A phenylalanine on one strand of the target, a bacterial DUF3126 domain-containing protein, lay in the middle of the site addressed by this nanobody. Structures and binding changes alike came from computation, and none was checked by experiment.

Target sequence: MNPYEIKKLNVYFKRMFGSGIDIKPRVNQTDSVEVFINSEFIGLIYKDDEDGEISYNFSMSILNDDL

Starting nanobody: QVQLVESGGGLVQAGGSLRLSCGASGTTLPPYFMGWYRQASGKQRELVASINIYGSTYYADSVKGRFTISRDNAKNTVYLQMNSLKPEDTAVYYCKATLVEDKQVYAYWGQGTQVTVSS

Folding the sequences together gives this model.
Amino acid sequence: MNPYEIKKLNVYFKRMFGSGIDIKPRVNQTDSVEVFINSEFIGLIYKDDEDGEISYNFSMSILNDDL
Amino acid sequence: QVQLVESGGGLVQAGGSLRLSCGASGTTLPPYFMGWYRQASGKQRELVASINIYGSTYYADSVKGRFTISRDNAKNTVYLQMNSLKPEDTAVYYCKATLVEDKQVYAYWGQGTQVTVSS
């Protein structure tokens, strides 16, 4: 993902989830980025363009013990 | 069947040191993030320190300069060196690991290890 995509994702996620969101590039991984809330890593966003359209999938594991 | 096993907790005098270990078994993949959390009685679990697969670290302000996180990817193990311990560090310490496989994120908690710091 390029810097403009990361900037747009940051704006979107902050609008959806609040100002504590921070989205950071991954080392040597161009198709995904790291998502943090208040300095805690919560998951990854993967870029998907397999169907001729670009989308972004956020993957986060939520454990029953955390509910 | 990924399992996390913490060890190294115990009773220690204030000003003392402990080293916690957390080993991940049931996977050949090095975890993407490993972290230590703690929960004191009656309080919410809080992030203490974390380290990613590339060695980048985070520390909570309450432990900066006293605690050091490190990892051994060959052993899928993370360590927390705790120096200059204070009674307020008394808590159950939990290891958390996050694995990435097939563009999906998987997280696991350990069972916890008790750290008690006496004054």

Residues are numbered sequentially along each chain, not by an antibody scheme. At the start, the target's Phe41 was surrounded by the binder's Tyr32 and Phe33 from CDR1 and Thr98 from CDR3. The rest of CDR3 reached the target's Leu44, Tyr46 and the loop from Ser59 to Leu63. Each design was made from, and compared with, the best one so far, called the baseline.

## Design 1: T98I

As a result of T98I, predicted affinity increased. The binder's Thr98 had packed against the target's Phe41, and isoleucine did the same. Both side chains are β-branched, but isoleucine is larger and has no hydroxyl, which probably suited the aromatic ring better. The change was carried forward.

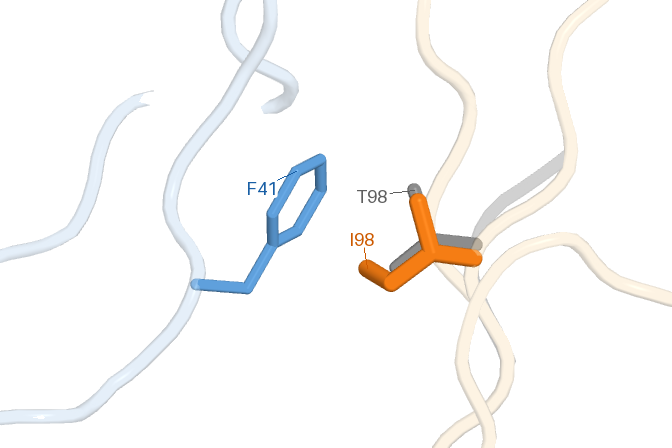
T98I beside the target's Phe41, with the old side chain in gray, the new one in orange and target residues in blue. The close-ups each come from a single predicted structure, whose polar contacts are dashed; the text follows the consensus of the predictions, so the two can differ.

## Design 2: N52M

The bottom line on N52M was much improved predicted binding. In CDR2, Asn52 had only grazed the target's Glu34, whereas methionine lay against Phe41. Its long, flexible, nonpolar side chain plausibly extended the hydrophobic cluster around that ring. Elsewhere, the binder's Val105 gained contact with the target's Met60 and Ser61, while Phe33 lost touch with the target's Phe36. This design became the baseline.

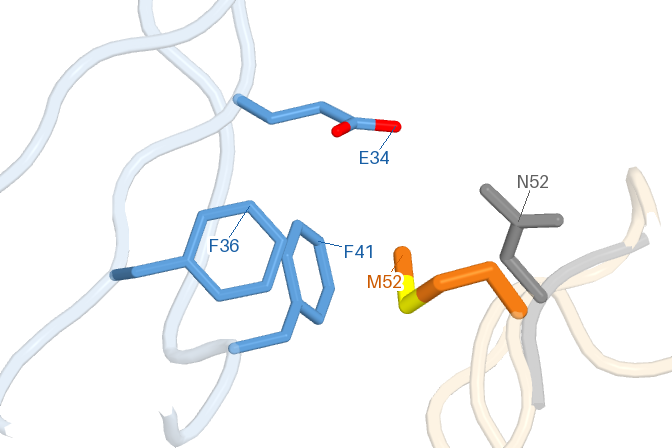
N52M with the target's Glu34, Phe36 and Phe41.

## Design 3: Y54R

With Y54R, the binder was expected to bind less tightly. Tyr54 in CDR2 had rested on the target's Val27, and arginine kept that contact, so the contacts alone did not explain the drop. A flexible, charged side chain may have been a poorer partner for valine than a flat ring. Tyr54 stayed.

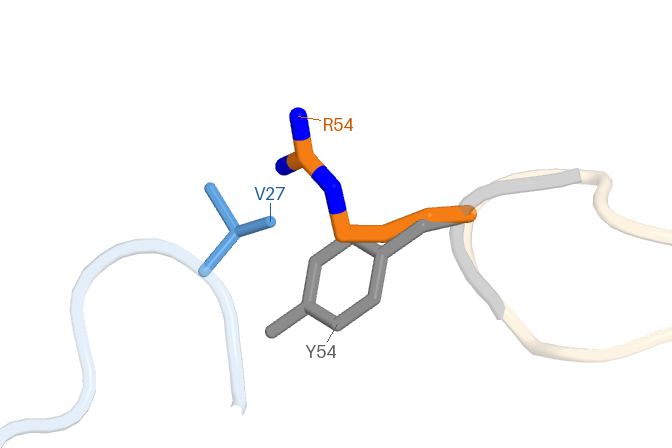
Y54R next to the target's Val27.

## Design 4: D102N

In the D102N variant, modelled binding was about as strong as in the baseline. Neither aspartate nor asparagine at this CDR3 position made steady contact with the target, which probably explains why removing the charge mattered little. The binder's Val105 picked up a contact with the target's Gly43 without evident benefit, and the change was not kept.

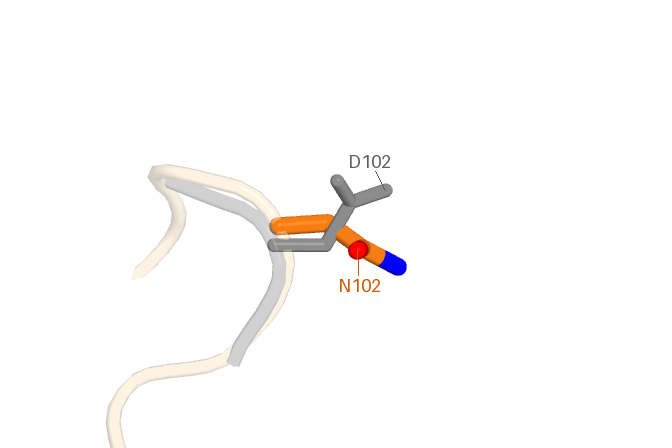
D102N, with no target residue near enough to be drawn.

## Design 5: Y106F

Y106F left predicted affinity essentially where it was. This CDR3 residue only brushed the target's Ser61, with or without its hydroxyl. A hydrogen bond from the binder's Gln104 to the target's Ser59 disappeared at no apparent cost. The baseline stood.

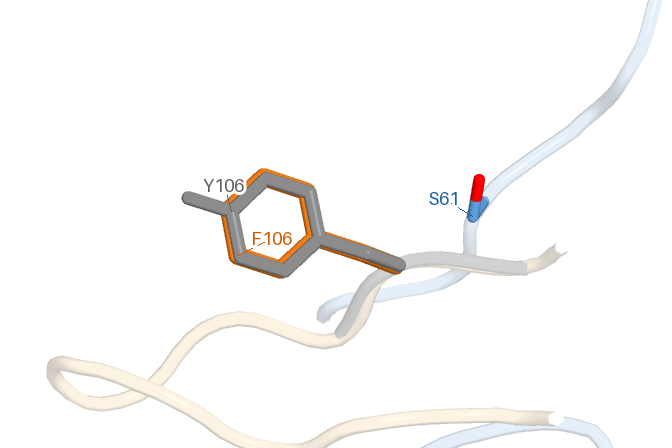
Y106F near the target's Ser61.

## Design 6: M52Y/Y106N

For M52Y/Y106N, the bottom line was far poorer predicted binding. The binder could no longer be placed reliably on the target, so there were no new contacts to read. Met52 had packed on the target's Phe41, where a rigid tyrosine may not have fitted. Tyr106 had hardly met the target's Ser61, but its ring could have supported the shape of CDR3. The two effects could not be separated, and both changes were dropped.

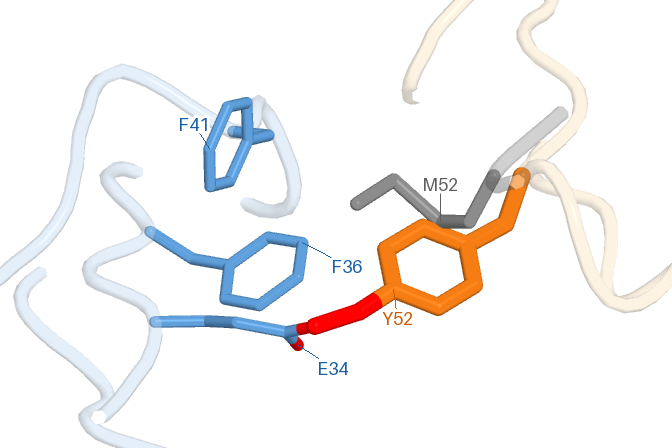
M52Y with the target's Glu34, Phe36 and Phe41.

## Design 7: I98T

With I98T, the binder was expected to hold the target less tightly. This undid the first change, now with Met52 present. Threonine still touched the target's Phe41, and the binder's Lys96 gained a salt bridge to the target's Glu40, but Val105 lost its contacts with the target's Met60 and Ser61. The result again suggested that the larger, nonpolar side chain suited Phe41, and Ile98 was retained.

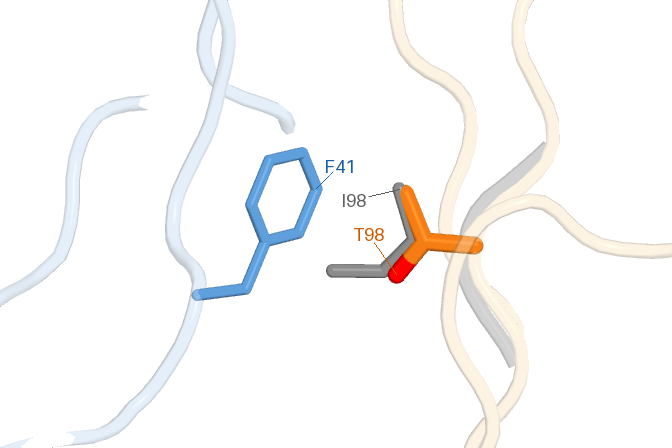
I98T beside the target's Phe41.

## Design 8: Y32Q/V105H

In the Y32Q/V105H variant, predicted binding was much weaker than in the baseline, and no dependable binding pose emerged. Tyr32 had hydrogen-bonded to the target's Arg26 and Glu34 while packing against both and against Phe41. Val105 had lain on the target's Leu44, Ser59, Met60 and Ser61, with a backbone hydrogen bond to Ser59. Glutamine lacks the ring, and histidine is bulkier and more polar than valine, so either could have been responsible. Neither was kept.

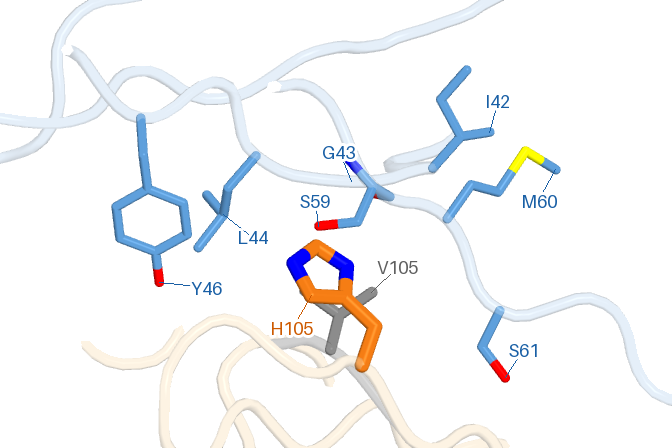
V105H among the target's Ile42, Gly43, Leu44, Tyr46, Ser59, Met60 and Ser61.

## Design 9: F33L/Y58F

As a result of F33L/Y58F, computed affinity decreased. Leu33 still met the target's Phe41, and Phe58 in CDR2 still met the target's Ser39. However, the binder's Met52 came away from Phe41, and Val105 from Met60 and Ser61. Losing the ring at position 33 may have loosened the cluster, though the missing hydroxyl at position 58 could also have contributed. The baseline was unchanged.

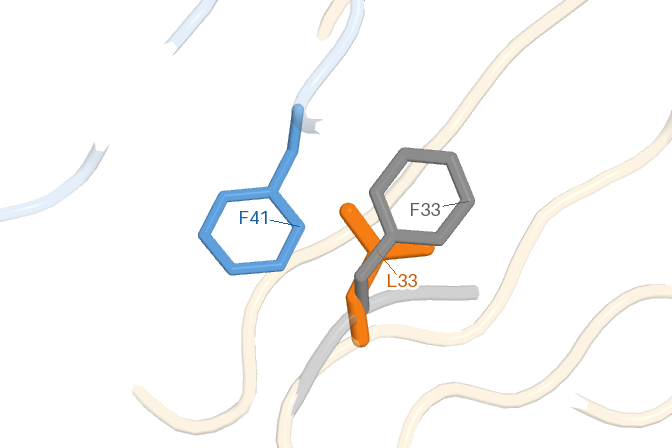
F33L against the target's Phe41.

## Design 10: Y32F/Y58T

Y32F/Y58T came down to much poorer predicted binding. Phe32 kept the packing on the target's Arg26, Glu34 and Phe41 and added Leu44, but without a hydroxyl it lost the hydrogen bonds to Arg26 and Glu34. Thr58 still touched the target's Ser39, though with a much smaller side chain. The lost hydrogen bonds were a plausible cause, but neither change was tested alone. Both tyrosines stayed.

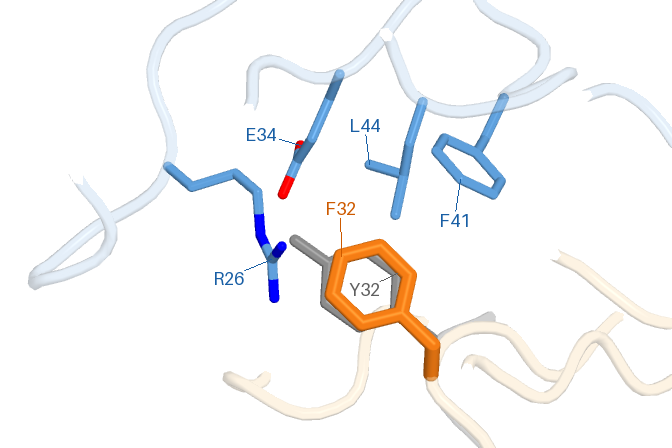
Y32F with the target's Arg26, Glu34, Phe41 and Leu44.

## Design 11: Y54W

With Y54W, the binder was expected to bind about as tightly as before. Tryptophan packed on the target's Val27 as tyrosine had. Taken with the arginine result, this suggested that an aromatic ring was useful here but that a larger one added nothing. The change was not adopted.

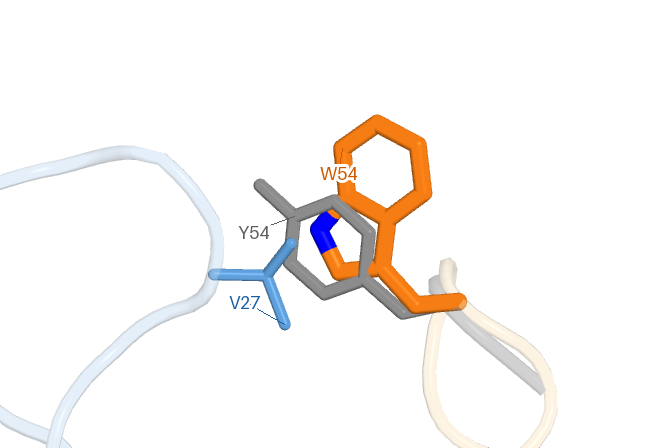
Y54W next to the target's Val27.

## Design 12: Y108V

In the Y108V variant, the predicted hold on the target roughly matched the baseline's. Tyrosine and valine at this CDR3 position both made only glancing contact with the target's Leu63, so the ring seemed dispensable in this setting. The binder's Val105 again gained a contact with the target's Gly43. Tyr108 remained.

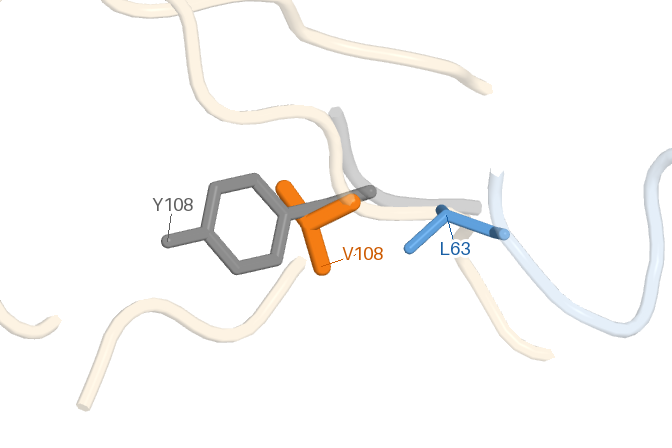
Y108V near the target's Leu63.

## Design 13: F33Y/A107Y

As a result of F33Y/A107Y, predicted affinity rose. Tyr33 packed on the target's Phe41 just as phenylalanine had. In CDR3, Ala107 had touched the target's Leu63 and made a backbone hydrogen bond to Ser61. Tyr107 kept a backbone bond to Ser61, packed on Ile42 and Met60 instead of Leu63, and hydrogen-bonded to the backbone of Ile42.

The surroundings shifted too. The binder's Gln104 and Val105 let go of the target's Ser59, and Val105 paired its backbone with that of Ser61. Salt bridges formed from the binder's Lys96 and Lys103 to the target's Glu40 and Asp31, respectively. Tyr107 appeared to cover nonpolar surface beyond the reach of alanine, but its share of the gain was not isolated. Both changes entered the baseline.

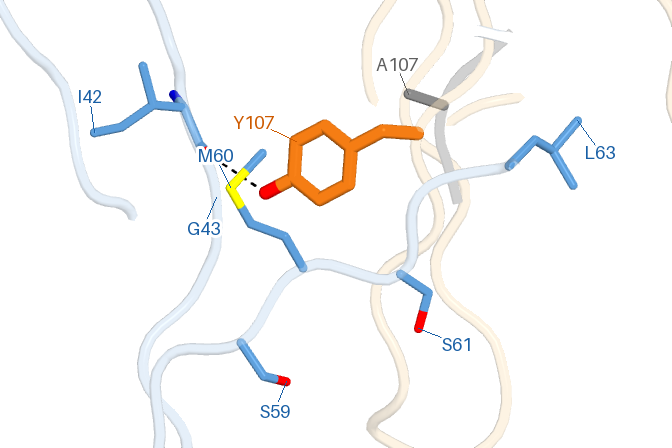
A107Y with the target's Ile42, Gly43, Ser59, Met60, Ser61 and Leu63.

## Design 14: Y54I

The upshot of Y54I was far poorer predicted binding. In the new baseline, Tyr54 packed against the target's Glu34 and hydrogen-bonded to it. Isoleucine did neither and only skimmed Val27. The binder's Val105 also lost its contact with the target's Leu44 and its backbone bond to Ser61, and Tyr106 came off Ser61.

New contacts from the binder's Met52, Tyr107 and Trp109 to the target's Phe36, Ser61 and Asp66, respectively, did not compensate. All the variants at position 54 were consistent with a preference for an aromatic ring able to donate a hydrogen bond. Tyr54 was kept.

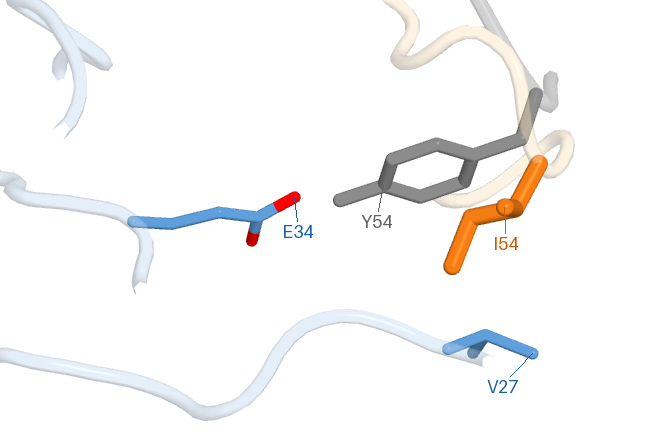
Y54I with the target's Val27 and Glu34.

## Design 15: K103P

With K103P, the binder was expected to bind about as well as the baseline. Proline kept this CDR3 position's packing on the target's Tyr46 but gave up the salt bridge to Asp31. The neighboring Asp102 gained a salt bridge to the target's Arg26, along with a hydrogen bond and packing to Tyr46, which may have offset the loss. The change was not carried forward.

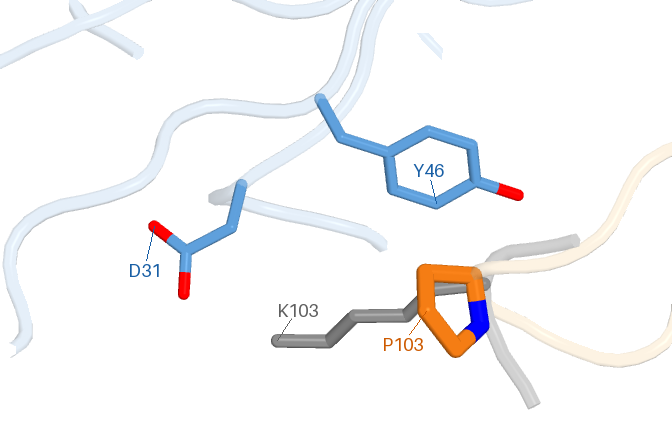
K103P with the target's Asp31 and Tyr46.

## Design 16: Y33D

In the Y33D variant, modelled binding was far weaker than in the baseline, and the binder had no reliable placement. Tyr33 had packed on the target's Phe41. Aspartate removed that ring and put a negative charge near the target's Glu34 and Glu40, so lost packing and repulsion probably both played a part. Tyr33 stayed.

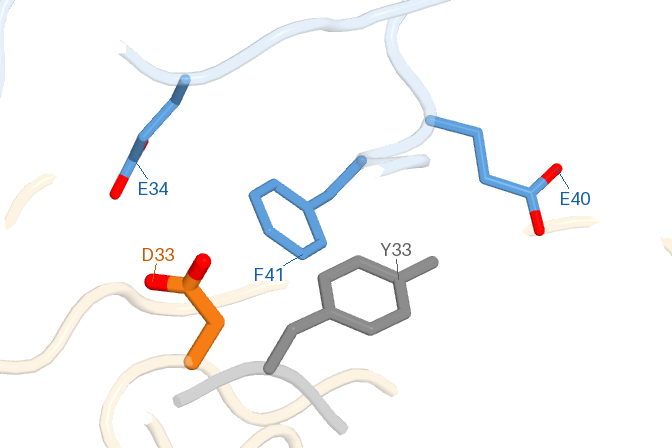
Y33D with the target's Glu34, Glu40 and Phe41.

## The resulting nanobody

The best overall was design 13, which carried F33Y/N52M/T98I/A107Y. It was predicted to bind far better than the starting nanobody, and its interface was modelled with confidence.

Final sequence: QVQLVESGGGLVQAGGSLRLSCGASGTTLPPYYMGWYRQASGKQRELVASIMIYGSTYYADSVKGRFTISRDNAKNTVYLQMNSLKPEDTAVYYCKAILVEDKQVYYYWGQGTQVTVSS

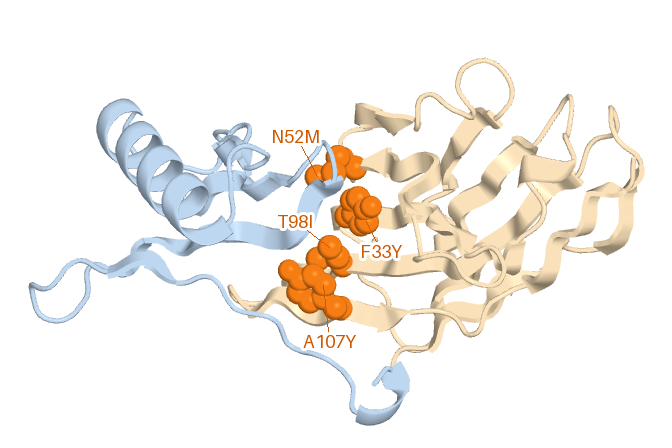
The whole final complex, with the target in pale blue, the binder in pale orange and the side chains that differ from the start as orange spheres.

## What the target wanted

The predictions favored a hydrophobic cluster around the target's Phe41, with an aromatic ring at binder position 33, methionine at 52 and isoleucine at 98. Beside it, they favored the binder's Tyr32 and Tyr54, whose rings provided packing while their hydroxyls reached the target's Glu34 and, for Tyr32, Arg26. Along CDR3, the preferred arrangement had Val105 on the target's Leu44 and Tyr107 on Ile42 and Met60, both backbone-bonded to Ser61. The evidence for positions 32, 105 and 107 came only from paired changes, as did that for keeping Tyr58 against the target's Ser39.

The predictions argued against aspartate at binder position 33, a return to small polar residues at 52 or 98, and arginine or isoleucine at 54. Pairs of changes that removed Tyr32 or put tyrosine at 52 also fared badly. Positions 102, 103, 106 and 108 each tolerated the single change tried there, but offered no predicted gain.